# Substitutions in an antibody Fv against a Pantoea aspartate/glutamate racemase family protein

The target was an aspartate/glutamate racemase family protein from Pantoea: MHIISLPTPFWPGKKNDDSAMIAALQQGIAELVKARVSLITIPCNLAHCYFTEMKAASCGIPLLHIADSALESLPPEATRIAVLATEPTLEAGFYQAQIKASDREIIDSQRLREMTTLLIGRVKTKGFHDPDVQAEWQNLVAEVETHQAEALLIACTDLSPLINGNSYRFAIVDTAASLSRATIKNYKLLSGKTTSDINNTD

The starting Fv, numbered sequentially along each chain, was: VH: EVQLVESGGGLVQPGGSLRLSCAASGYTYTTYFAHWVRQAPGKGLEWIGGIRPSNGRTIFSPKFKGRFTISADTSKNTAYLQMNSLRAEDTAVYYCARDSPDSLRDYWGQGTLVTVSS VL: DIQMTQSPSSLSASVGDRVTITCRASSSYDNNNVHWYQQKPGKAPKLLIYSANKLESGVPSRFSGSRSGTDFTLTISSLQPEDFATYYCQQHLQKLTFGQGTKVEIK

Modelled complex:
């Protein structure tokens, strides 16, 4: 397994540099292509804003999309899906498109976006054990419930620890976890080939 | 205190219909599901389906879809189970259950007996 | 749809014995929504354990629950006479999915 770590940071209130992000992602994928990997996965939702550029760089090597594995993991009967992600991820539109293509509705409100962005920043500065962070998480889940969500996608790794083995009135799917499961499944199907990830740490 | 009271059970002949009611008191939430669960004599618990009263969305076990219908009247804080074309195997105690928003636990009624017999 | 496979279907044990009941979910999600219920004859089910391992208020500490992947376990550390009952696991999402039950008989 070949792992490449790229510096692709997200900070609330800061604009992404698209050409720098694309160049870094394409360079990392080119290194994996040279290594003759049989599968490429990228466990970062933000990087998927550039999925077309990443796929072009993969040179025919399979590239899994994080949203595909997330939707495969949803309860089949769930039709109202909330997504907690960074603003740039939601603005990219790939969750909206895939949820609609599966005959489902996305729950995406300005209030949910604002609460999510604030909480991501607080997790980064205070950590997920902080009592105020925990209270803000509970308020965010309550807001999701008022929208009558039937499942919740956690599409930001800063939020993943807040799930914390608790019960919720809907299924929660951590999109990084569902991608990891899909990676293992696809590697076994390709039998004998090297599995590779681009890890976007920030 | 939350109380759920089922009513409408009784003896009915095969092919008949019954409408069960579940009236709630001390429970004011309409955005959580109200469920129907049954238990045949000597058998386990079997989920039938549920309704979210605020928007009328229903969900069903595949076994019961098309045979039974579920409705709610929020002004009466009551959920209903309409059962048609009843058969002997529908003989059971029918429970209602409601989600609790503060502890993720369900509130349960005491059940109402439905007997389908000639 | 999710299935909950519960075992054993029945067991006999003496007062003071340690009793273990298991459920396997056909699928799992990244949150815990499996609960354990106790039911005595003629009564509605009573919640014992919620979120796989959390003890409901008023339930004796001899009851405990655990999760490993899709496998869920209810344990009674020292069986008491009042614990003879049928026990059910349940996955509580939008749908309610019950295990088939385990009857615990006091020897």
């Amino acid at each position: 397994m070949h792992i490449i770590s790229l510096p692709t940071p997200f900070w609330p209130g800061k604009k992404n540099d698209d050409s720098a992000m694309i160049a870094a992602l394409q360079q990392g994928i080119a290194e994996l292509v040279k290594a003759r990997v049989s599968l490429i996965t990228i466990p970062c939702n933000l990087a998927h804003c550039y999925f077309t550029e990443m796929k072009a760089a993969s040179c025919g090597i399979p590239l899994l999309h994080i949203a595909d594995s997330a939707l495969e993991s949803l309860p089949p009967e769930a039709t109202r899906i909330a997504v907690l992600a960074t603003e740039p991820t939601l603005e990219a539109g790939f969750y909206q498109a895939q949820i609609k293509a599966s005959d489902r509705e996305i729950i995406d409100s300005q209030r949910l976006r604002e609460m999510t962005t604030l909480l991501i920043g607080r997790v980064k500065t205070k950590g997920f054990h902080d009592p105020d962070v925990q209270a803000e998480w509970q308020n965010l889940v309550a807001e999701v419930e008022t929208h009558q969500a039937e499942a919740l996608l956690i599409a930001c790794t800063d939020l993943s620890p807040l799930i914390n083995g608790n019960s919720y009135r809907f299924a929660i799917v951590d999109t990084a976890a569902s991608l990891s499961r899909a990676t293992i499944k696809n590697y076994k199907l390709l039998s004998g080939k090297t599995t590779s990830d681009i890890n976007n740490t920030d | 205190e939350v109380q759920l009271v089922e009513s409408g059970g009784g003896l009915v002949q095969p092919g008949g219909s019954l409408r069960l009611s579940c009236a709630a008191s001390g429970y004011t939430y309409t955005t959580y599901f109200a469920h129907w669960v049954r238990q045949a004599p000597g058998k386990g618990l079997e989920w039938i389906g549920g309704i979210r009263p605020s928007n009328g969305r229903t969900i069903f076990s595949p076994k019961f879809k098309g045979r039974f219908t579920i409705s709610a009247d929020t002004s009466k804080n009551t959920a209903y189970l309409q059962m048609n074309s009843l058969r002997a195997e529908d003989t059971a105690v029918y429970y209602c259950a409601r989600d609790s928003p503060d502890s993720l636990r369900d509130y349960w009624g005491q059940g109402t007996l439905v007997t389908v017999s000639s | 749809d999710i299935q909950m496979t519960q075992s054993p279907s029945s067991l006999s044990a003496s007062v003071g014995d340690r009793v273990t009941i298991t459920c396997r979910a056909s699928s799992s999600y990244d949150n815990n929504n499996v609960h354990w219920y106790q039911q005595k004859p003629g009564k509605a089910p009573k919640l014992l354990i919620y979120s796989a391992n959390k003890l409901e208020s008023g339930v004796p500490s001899r009851f405990s629950g655990s999760r490993s992947g899709t496998d869920f376990t209810l344990t009674i550390s020292s069986l008491q006479p009042e614990d003879f009952a049928t026990y059910y696991c349940q996955q509580h999402l939008q749908k309610l999915t019950f295990g088939q039950g385990t009857k615990v008989e006091i020897k």

Every structure and binding outcome described here was computed rather than measured.

Round 1. The heavy-chain substitutions Thr31Ile and Asp99Glu together outperformed the starting design in silico. In CDR-H1, Thr31 had only grazed target Gln148, whereas the larger, nonpolar isoleucine rested against it. In CDR-H3, position 99 remained in marginal contact with target Arg169. Closer packing may explain the gain, although neither substitution was tested alone. Both were carried forward.

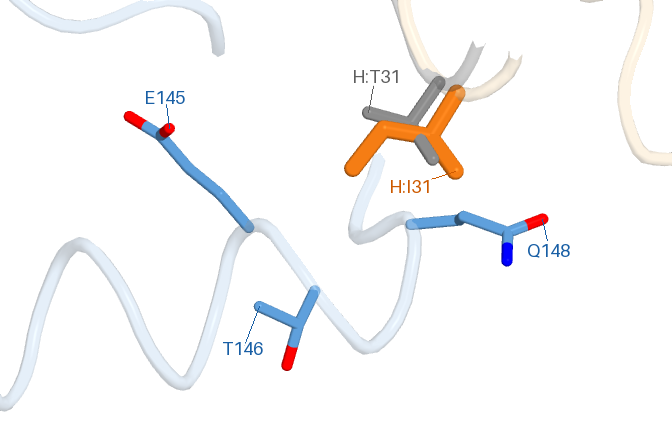
Heavy-chain Thr31Ile near target Glu145, Thr146 and Gln148, with the old side chain in gray, the new one in orange and target residues in blue. Throughout, dashed lines are the polar contacts of just the one model drawn; only those that persist from model to model count as bonds in the text.

Round 2. Light-chain Asn31Trp, in CDR-L1, was expected to give a stronger binder than the best design so far. Asparagine had touched target Tyr168 and hydrogen-bonded to the backbone of Tyr168 and Phe170. Tryptophan instead lay against target Pro75 and Ala171, displacing light-chain Tyr29, and hydrogen-bonded to the Ile172 backbone. Light-chain Asp30 gained a salt bridge to target Arg181, while light-chain Asn32 lost its backbone hydrogen bond to target Asn166. The broad indole ring probably suited this nonpolar patch, and it was kept.

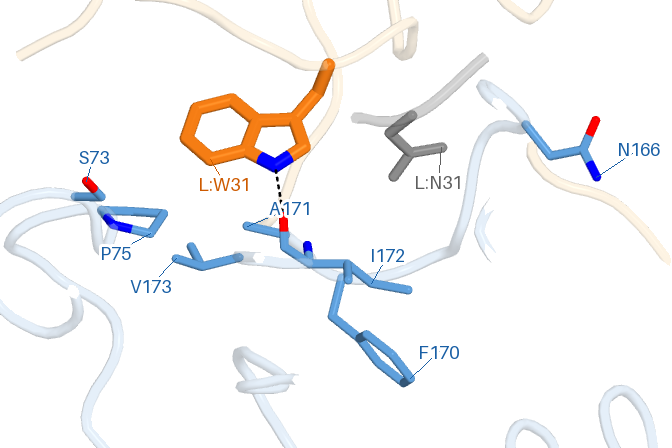
Light-chain Asn31Trp with target residues including Pro75, Ala171 and Ile172.

Round 3. Heavy-chain Ser54Asp, in CDR-H2, was predicted to be highly damaging. Serine had hydrogen-bonded to target Gln148, but aspartate made no stable contact. Heavy-chain Ile31 also lost Gln148, Arg52 lost its salt bridge to target Glu150, and Arg57 lost its hydrogen bond to the target Glu77 backbone. A negative charge may have been unfavorable in a loop that faced acidic residues. Serine was retained.

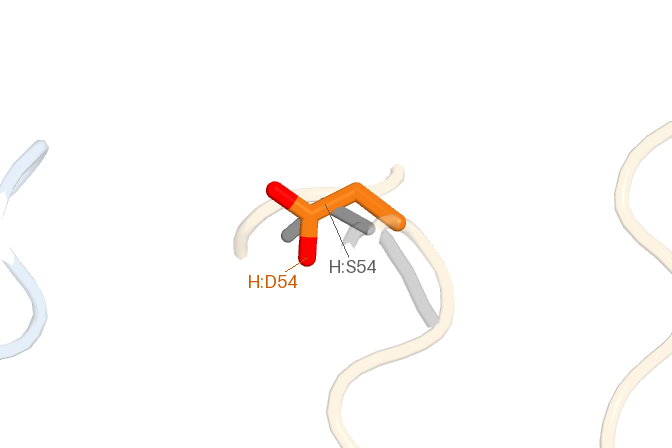
Heavy-chain Ser54Asp, with the old binder laid onto the new pose and no target residue near enough to draw.

Round 4. With heavy-chain Leu104Ile, in CDR-H3, the design underperformed in silico. Leucine had fitted against target Ser167, Tyr168 and Arg169. Isoleucine kept Tyr168 and Arg169 but lost Ser167, which hydrogen-bonded to light-chain Ser51. Branching closer to the backbone may have given a poorer fit despite the similar size and hydrophobicity. Leucine stayed.

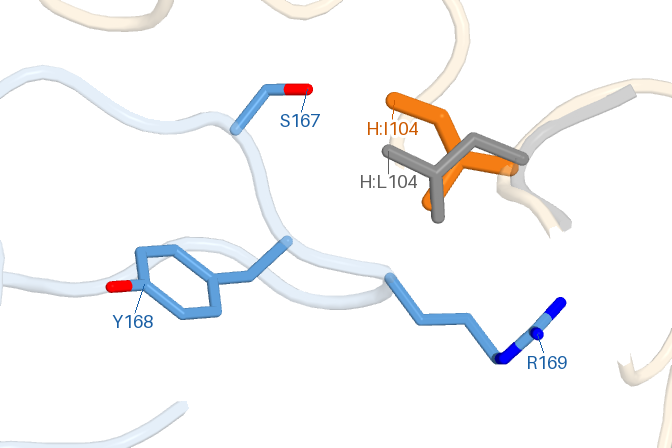
Heavy-chain Leu104Ile beside target Ser167, Tyr168 and Arg169.

Round 5. Combining heavy-chain Ser100Leu and Ser103Asp with light-chain Leu93Tyr was expected to yield a much weaker binder. Both CDR-H3 serines had hydrogen-bonded through their backbones to target Arg169, and Leu93 in CDR-L3 had contacted target Ala171. The variant could not be placed reliably on the target, so neither its contacts nor the responsible substitution could be identified. All three were discarded.

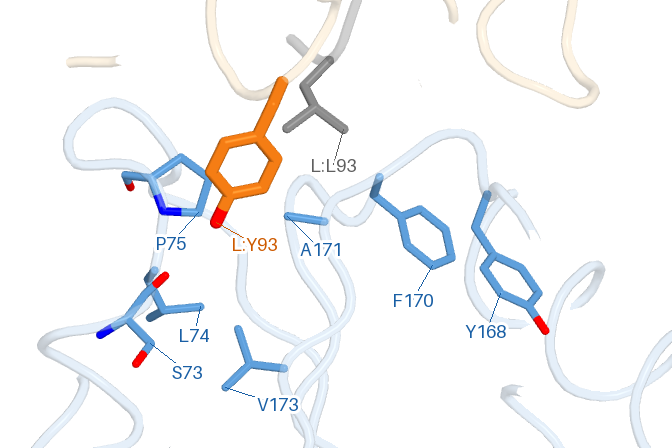
Light-chain Leu93Tyr near target Pro75, Phe170 and Ala171, with the variant laid onto the earlier design's pose.

Round 6. Heavy-chain Arg57Leu and Ser100Asn were jointly predicted to be severely damaging. Arg57, in CDR-H2, had formed a salt bridge with target Glu150 and a hydrogen bond to the Glu77 backbone, while the Ser100 backbone had bonded to target Arg169. The modelled binding position was again uncertain. A leucine side chain could supply neither of the arginine's polar interactions, a plausible cause, but Ser100Asn may also have contributed. Neither was kept.

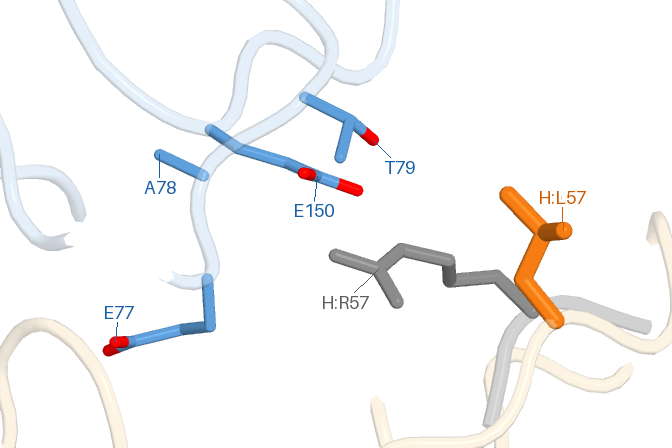
Heavy-chain Arg57Leu near target Glu77, Ala78, Thr79 and Glu150, with the variant laid onto the earlier design's pose.

Round 7. Heavy-chain Tyr32His, in CDR-H1, was predicted to be tolerated, performing about as well as the best design so far. Like tyrosine, histidine lay against target Arg169, and it added a hydrogen bond to target Glu145. Either ring appeared adequate here, and the new bond brought no clear benefit. Tyrosine remained.

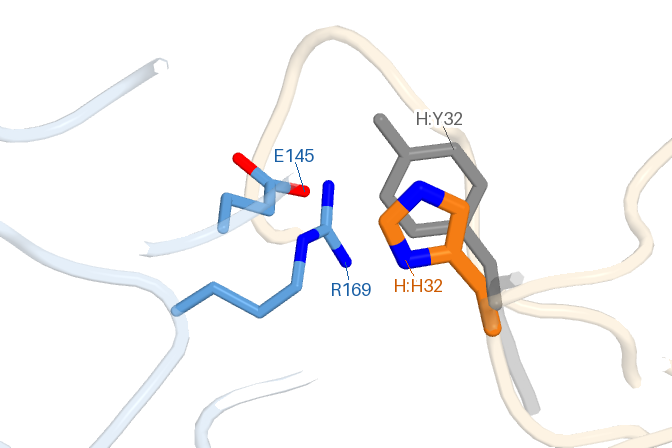
Heavy-chain Tyr32His with target Glu145 and Arg169.

Round 8. Heavy-chain Ser100Lys with light-chain Asp30Glu and Gln94Phe was predicted to be advantageous. Lys100 preserved the backbone hydrogen bond to target Arg169. The longer Glu30 kept the salt bridge to target Arg181 and also packed against that residue. In CDR-L3, Gln94 had touched target Glu150, whereas Phe94 extended across Glu77, Ala78 and Glu150, presumably covering their nonpolar portions. New salt bridges joined heavy-chain Glu99 to target Arg169 and light-chain Lys95 to target Glu77. This round could not apportion the credit, and all three substitutions were carried forward.

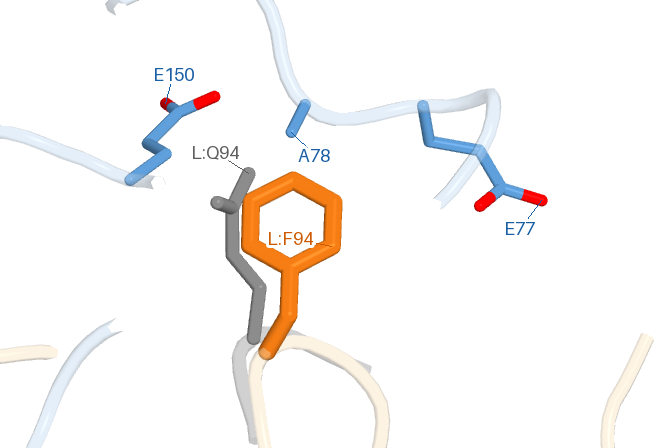
Light-chain Gln94Phe with target Glu77, Ala78 and Glu150.

Round 9. Heavy-chain Lys100Ser and Leu104Ile, together with light-chain Trp31Asn, underperformed by a wide margin in silico. Ser100 kept the backbone bond to target Arg169, but Ile104 only brushed target Ser167. Asn31 contacted target Tyr168, Phe170 and Ile172, leaving Pro75 and Ala171 to light-chain Tyr29. Heavy-chain Ser103 lost its bond to Arg169, and light-chain Glu30 and Leu93 lost packing against target Arg181 and Phe170, respectively. The results of rounds 2 and 4 suggested that the changes at positions 31 and 104 were both costly. The variant was dropped.

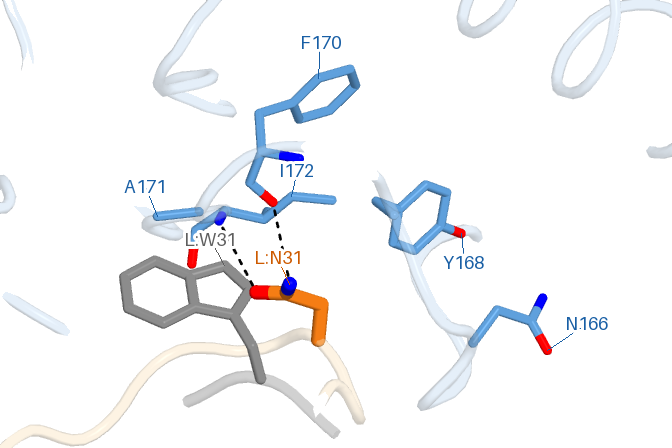
Light-chain Trp31Asn near target Tyr168, Phe170 and Ile172, with the old binder laid onto the new pose.

Round 10. Pairing heavy-chain Leu104Ile with light-chain Glu30Asp was expected to produce a far weaker binder. Isoleucine matched leucine's contacts with target Ser167, Tyr168 and Arg169 this time, and light-chain Ser51 bonded to Ser167. Asp30, however, lost target Arg181 and only grazed Gly165. The missing salt bridge was the most visible loss, though the two effects were not separated. Neither substitution was adopted.

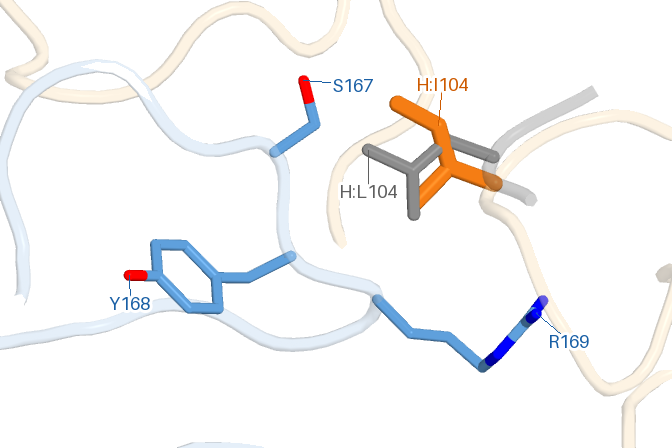
Heavy-chain Leu104Ile alongside target Ser167, Tyr168 and Arg169.

Round 11. Heavy-chain Leu104Ile with light-chain Glu30Asp and Asn32Leu was predicted to be damaging. Ile104 lost target Arg169, as did heavy-chain Pro101. Asp30 held the salt bridge to target Arg181 without glutamate's packing. Leu32 made no lasting contact, giving up asparagine's hydrogen bonds to target Gly165 and Ser167. Light-chain Tyr29 and Trp31 engaged target Ser73, while Trp31 and Asn33 lost their bonds to the target Ile172 and Tyr168 backbones. Because the setback was smaller than in round 10, it did not show that Asn32Leu was itself harmful. The set was discarded.

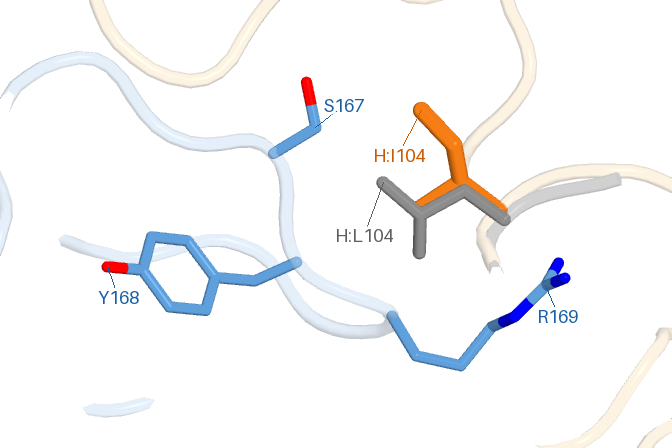
Target Ser167, Tyr168 and Arg169 around heavy-chain Leu104Ile.

Round 12. Heavy-chain Leu104Ile and Asp106Tyr, combined with light-chain Glu30Asp, greatly underperformed in silico. The binder shifted on the target. Ile104 lost target Tyr168, and Asp30 exchanged target Arg181 for a hydrogen bond to the Asp174 backbone. Light-chain Trp31 and Asn32 lost their bonds to target Ile172 and Gly165, and Leu93 left target Phe170. Position 106, in CDR-H3, made no stable contact with either side chain, so its role was unexplained. None was retained.

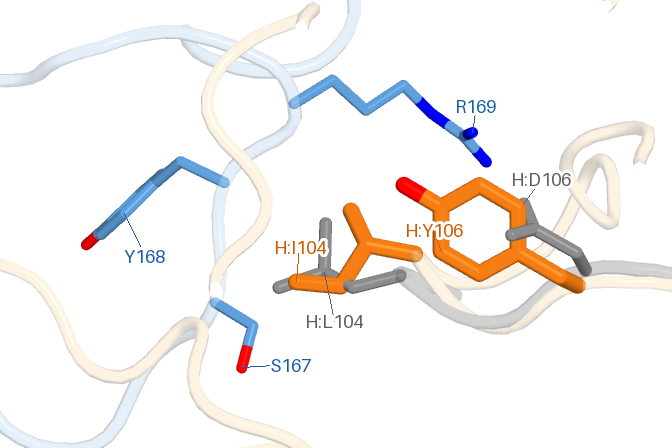
Heavy-chain Leu104Ile and Asp106Tyr with target Ser167, Tyr168 and Arg169.

Round 13. Light-chain Glu30Asp alone was expected to make a much weaker binder. Glutamate had both packed against target Arg181 and formed a salt bridge with it, whereas aspartate had no persistent contact. Aspartate had reached Arg181 in rounds 2 and 11, so the extra methylene probably made the interaction more dependable and added packing. Glutamate was kept.

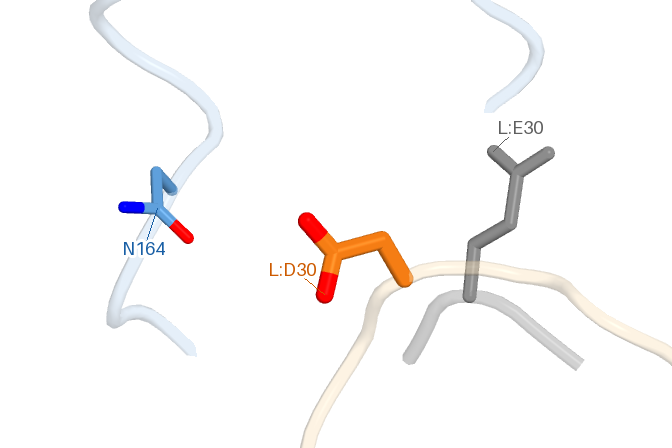
Light-chain Glu30Asp near target Asn164, with the old binder laid onto the new pose.

Round 14. On its own, light-chain Trp31Asn was predicted to be strongly damaging. Asparagine touched target Tyr168 and Ile172 and hydrogen-bonded to the Phe170 and Ile172 backbones, while light-chain Tyr29 took over target Pro75 and Ala171. Light-chain Glu30 moved its packing from target Arg181 to Ile163, and heavy-chain Ser54 and light-chain Asn32 lost their bonds to target Gln148 and Gly165. Since both side chains bonded to Ile172, tryptophan's advantage probably lay in its ring packing and its influence on neighboring residues. Tryptophan stayed.

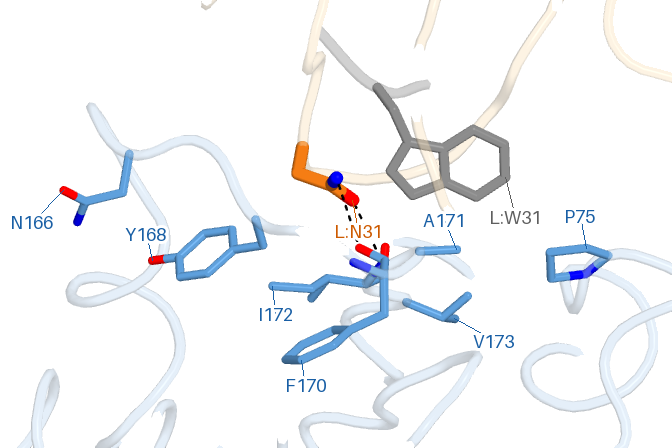
Light-chain Trp31Asn with target residues including Pro75, Tyr168, Phe170, Ala171 and Ile172.

The best design overall came from round 8 and carried heavy-chain Thr31Ile, Asp99Glu and Ser100Lys with light-chain Asp30Glu, Asn31Trp and Gln94Phe. It far outperformed the starting design in silico, and its interface was modelled with confidence.

Its sequence was: VH: EVQLVESGGGLVQPGGSLRLSCAASGYTYTIYFAHWVRQAPGKGLEWIGGIRPSNGRTIFSPKFKGRFTISADTSKNTAYLQMNSLRAEDTAVYYCAREKPDSLRDYWGQGTLVTVSS VL: DIQMTQSPSSLSASVGDRVTITCRASSSYEWNNVHWYQQKPGKAPKLLIYSANKLESGVPSRFSGSRSGTDFTLTISSLQPEDFATYYCQQHLFKLTFGQGTKVEIK

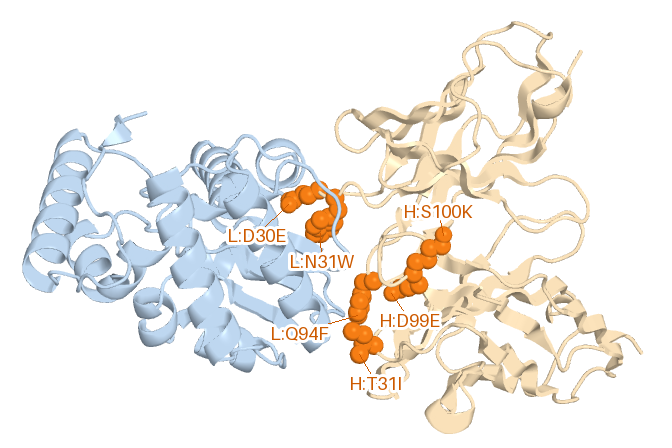
The whole final complex, with the target in pale blue, the binder in pale orange and side chains that differ from the start as orange spheres.

The predictions favored a binder that engaged target Ser167 to Ile172 with both chains. Single substitutions supported a large aromatic ring, tryptophan, at light-chain 31 over target Pro75 and Ala171, and glutamate at light-chain 30 against target Arg181. They also supported leucine at heavy-chain 104 and a small, neutral serine at heavy-chain 54 beside target Gln148. Target Arg169 was held by the CDR-H3 backbone, an acidic residue at heavy-chain 99 and a ring at heavy-chain 32, where tyrosine or histidine served.

The acidic target residues Glu150 and Glu77 were matched by heavy-chain Arg52 and Arg57 and light-chain Lys95. Heavy-chain Ile31 and light-chain Phe94 added nonpolar packing nearby, although the individual value of these residues was not established. The predictions disfavored aspartate at heavy-chain 54 or light-chain 30, asparagine at light-chain 31 and isoleucine at heavy-chain 104, and, less conclusively, removal of the charge at heavy-chain 57.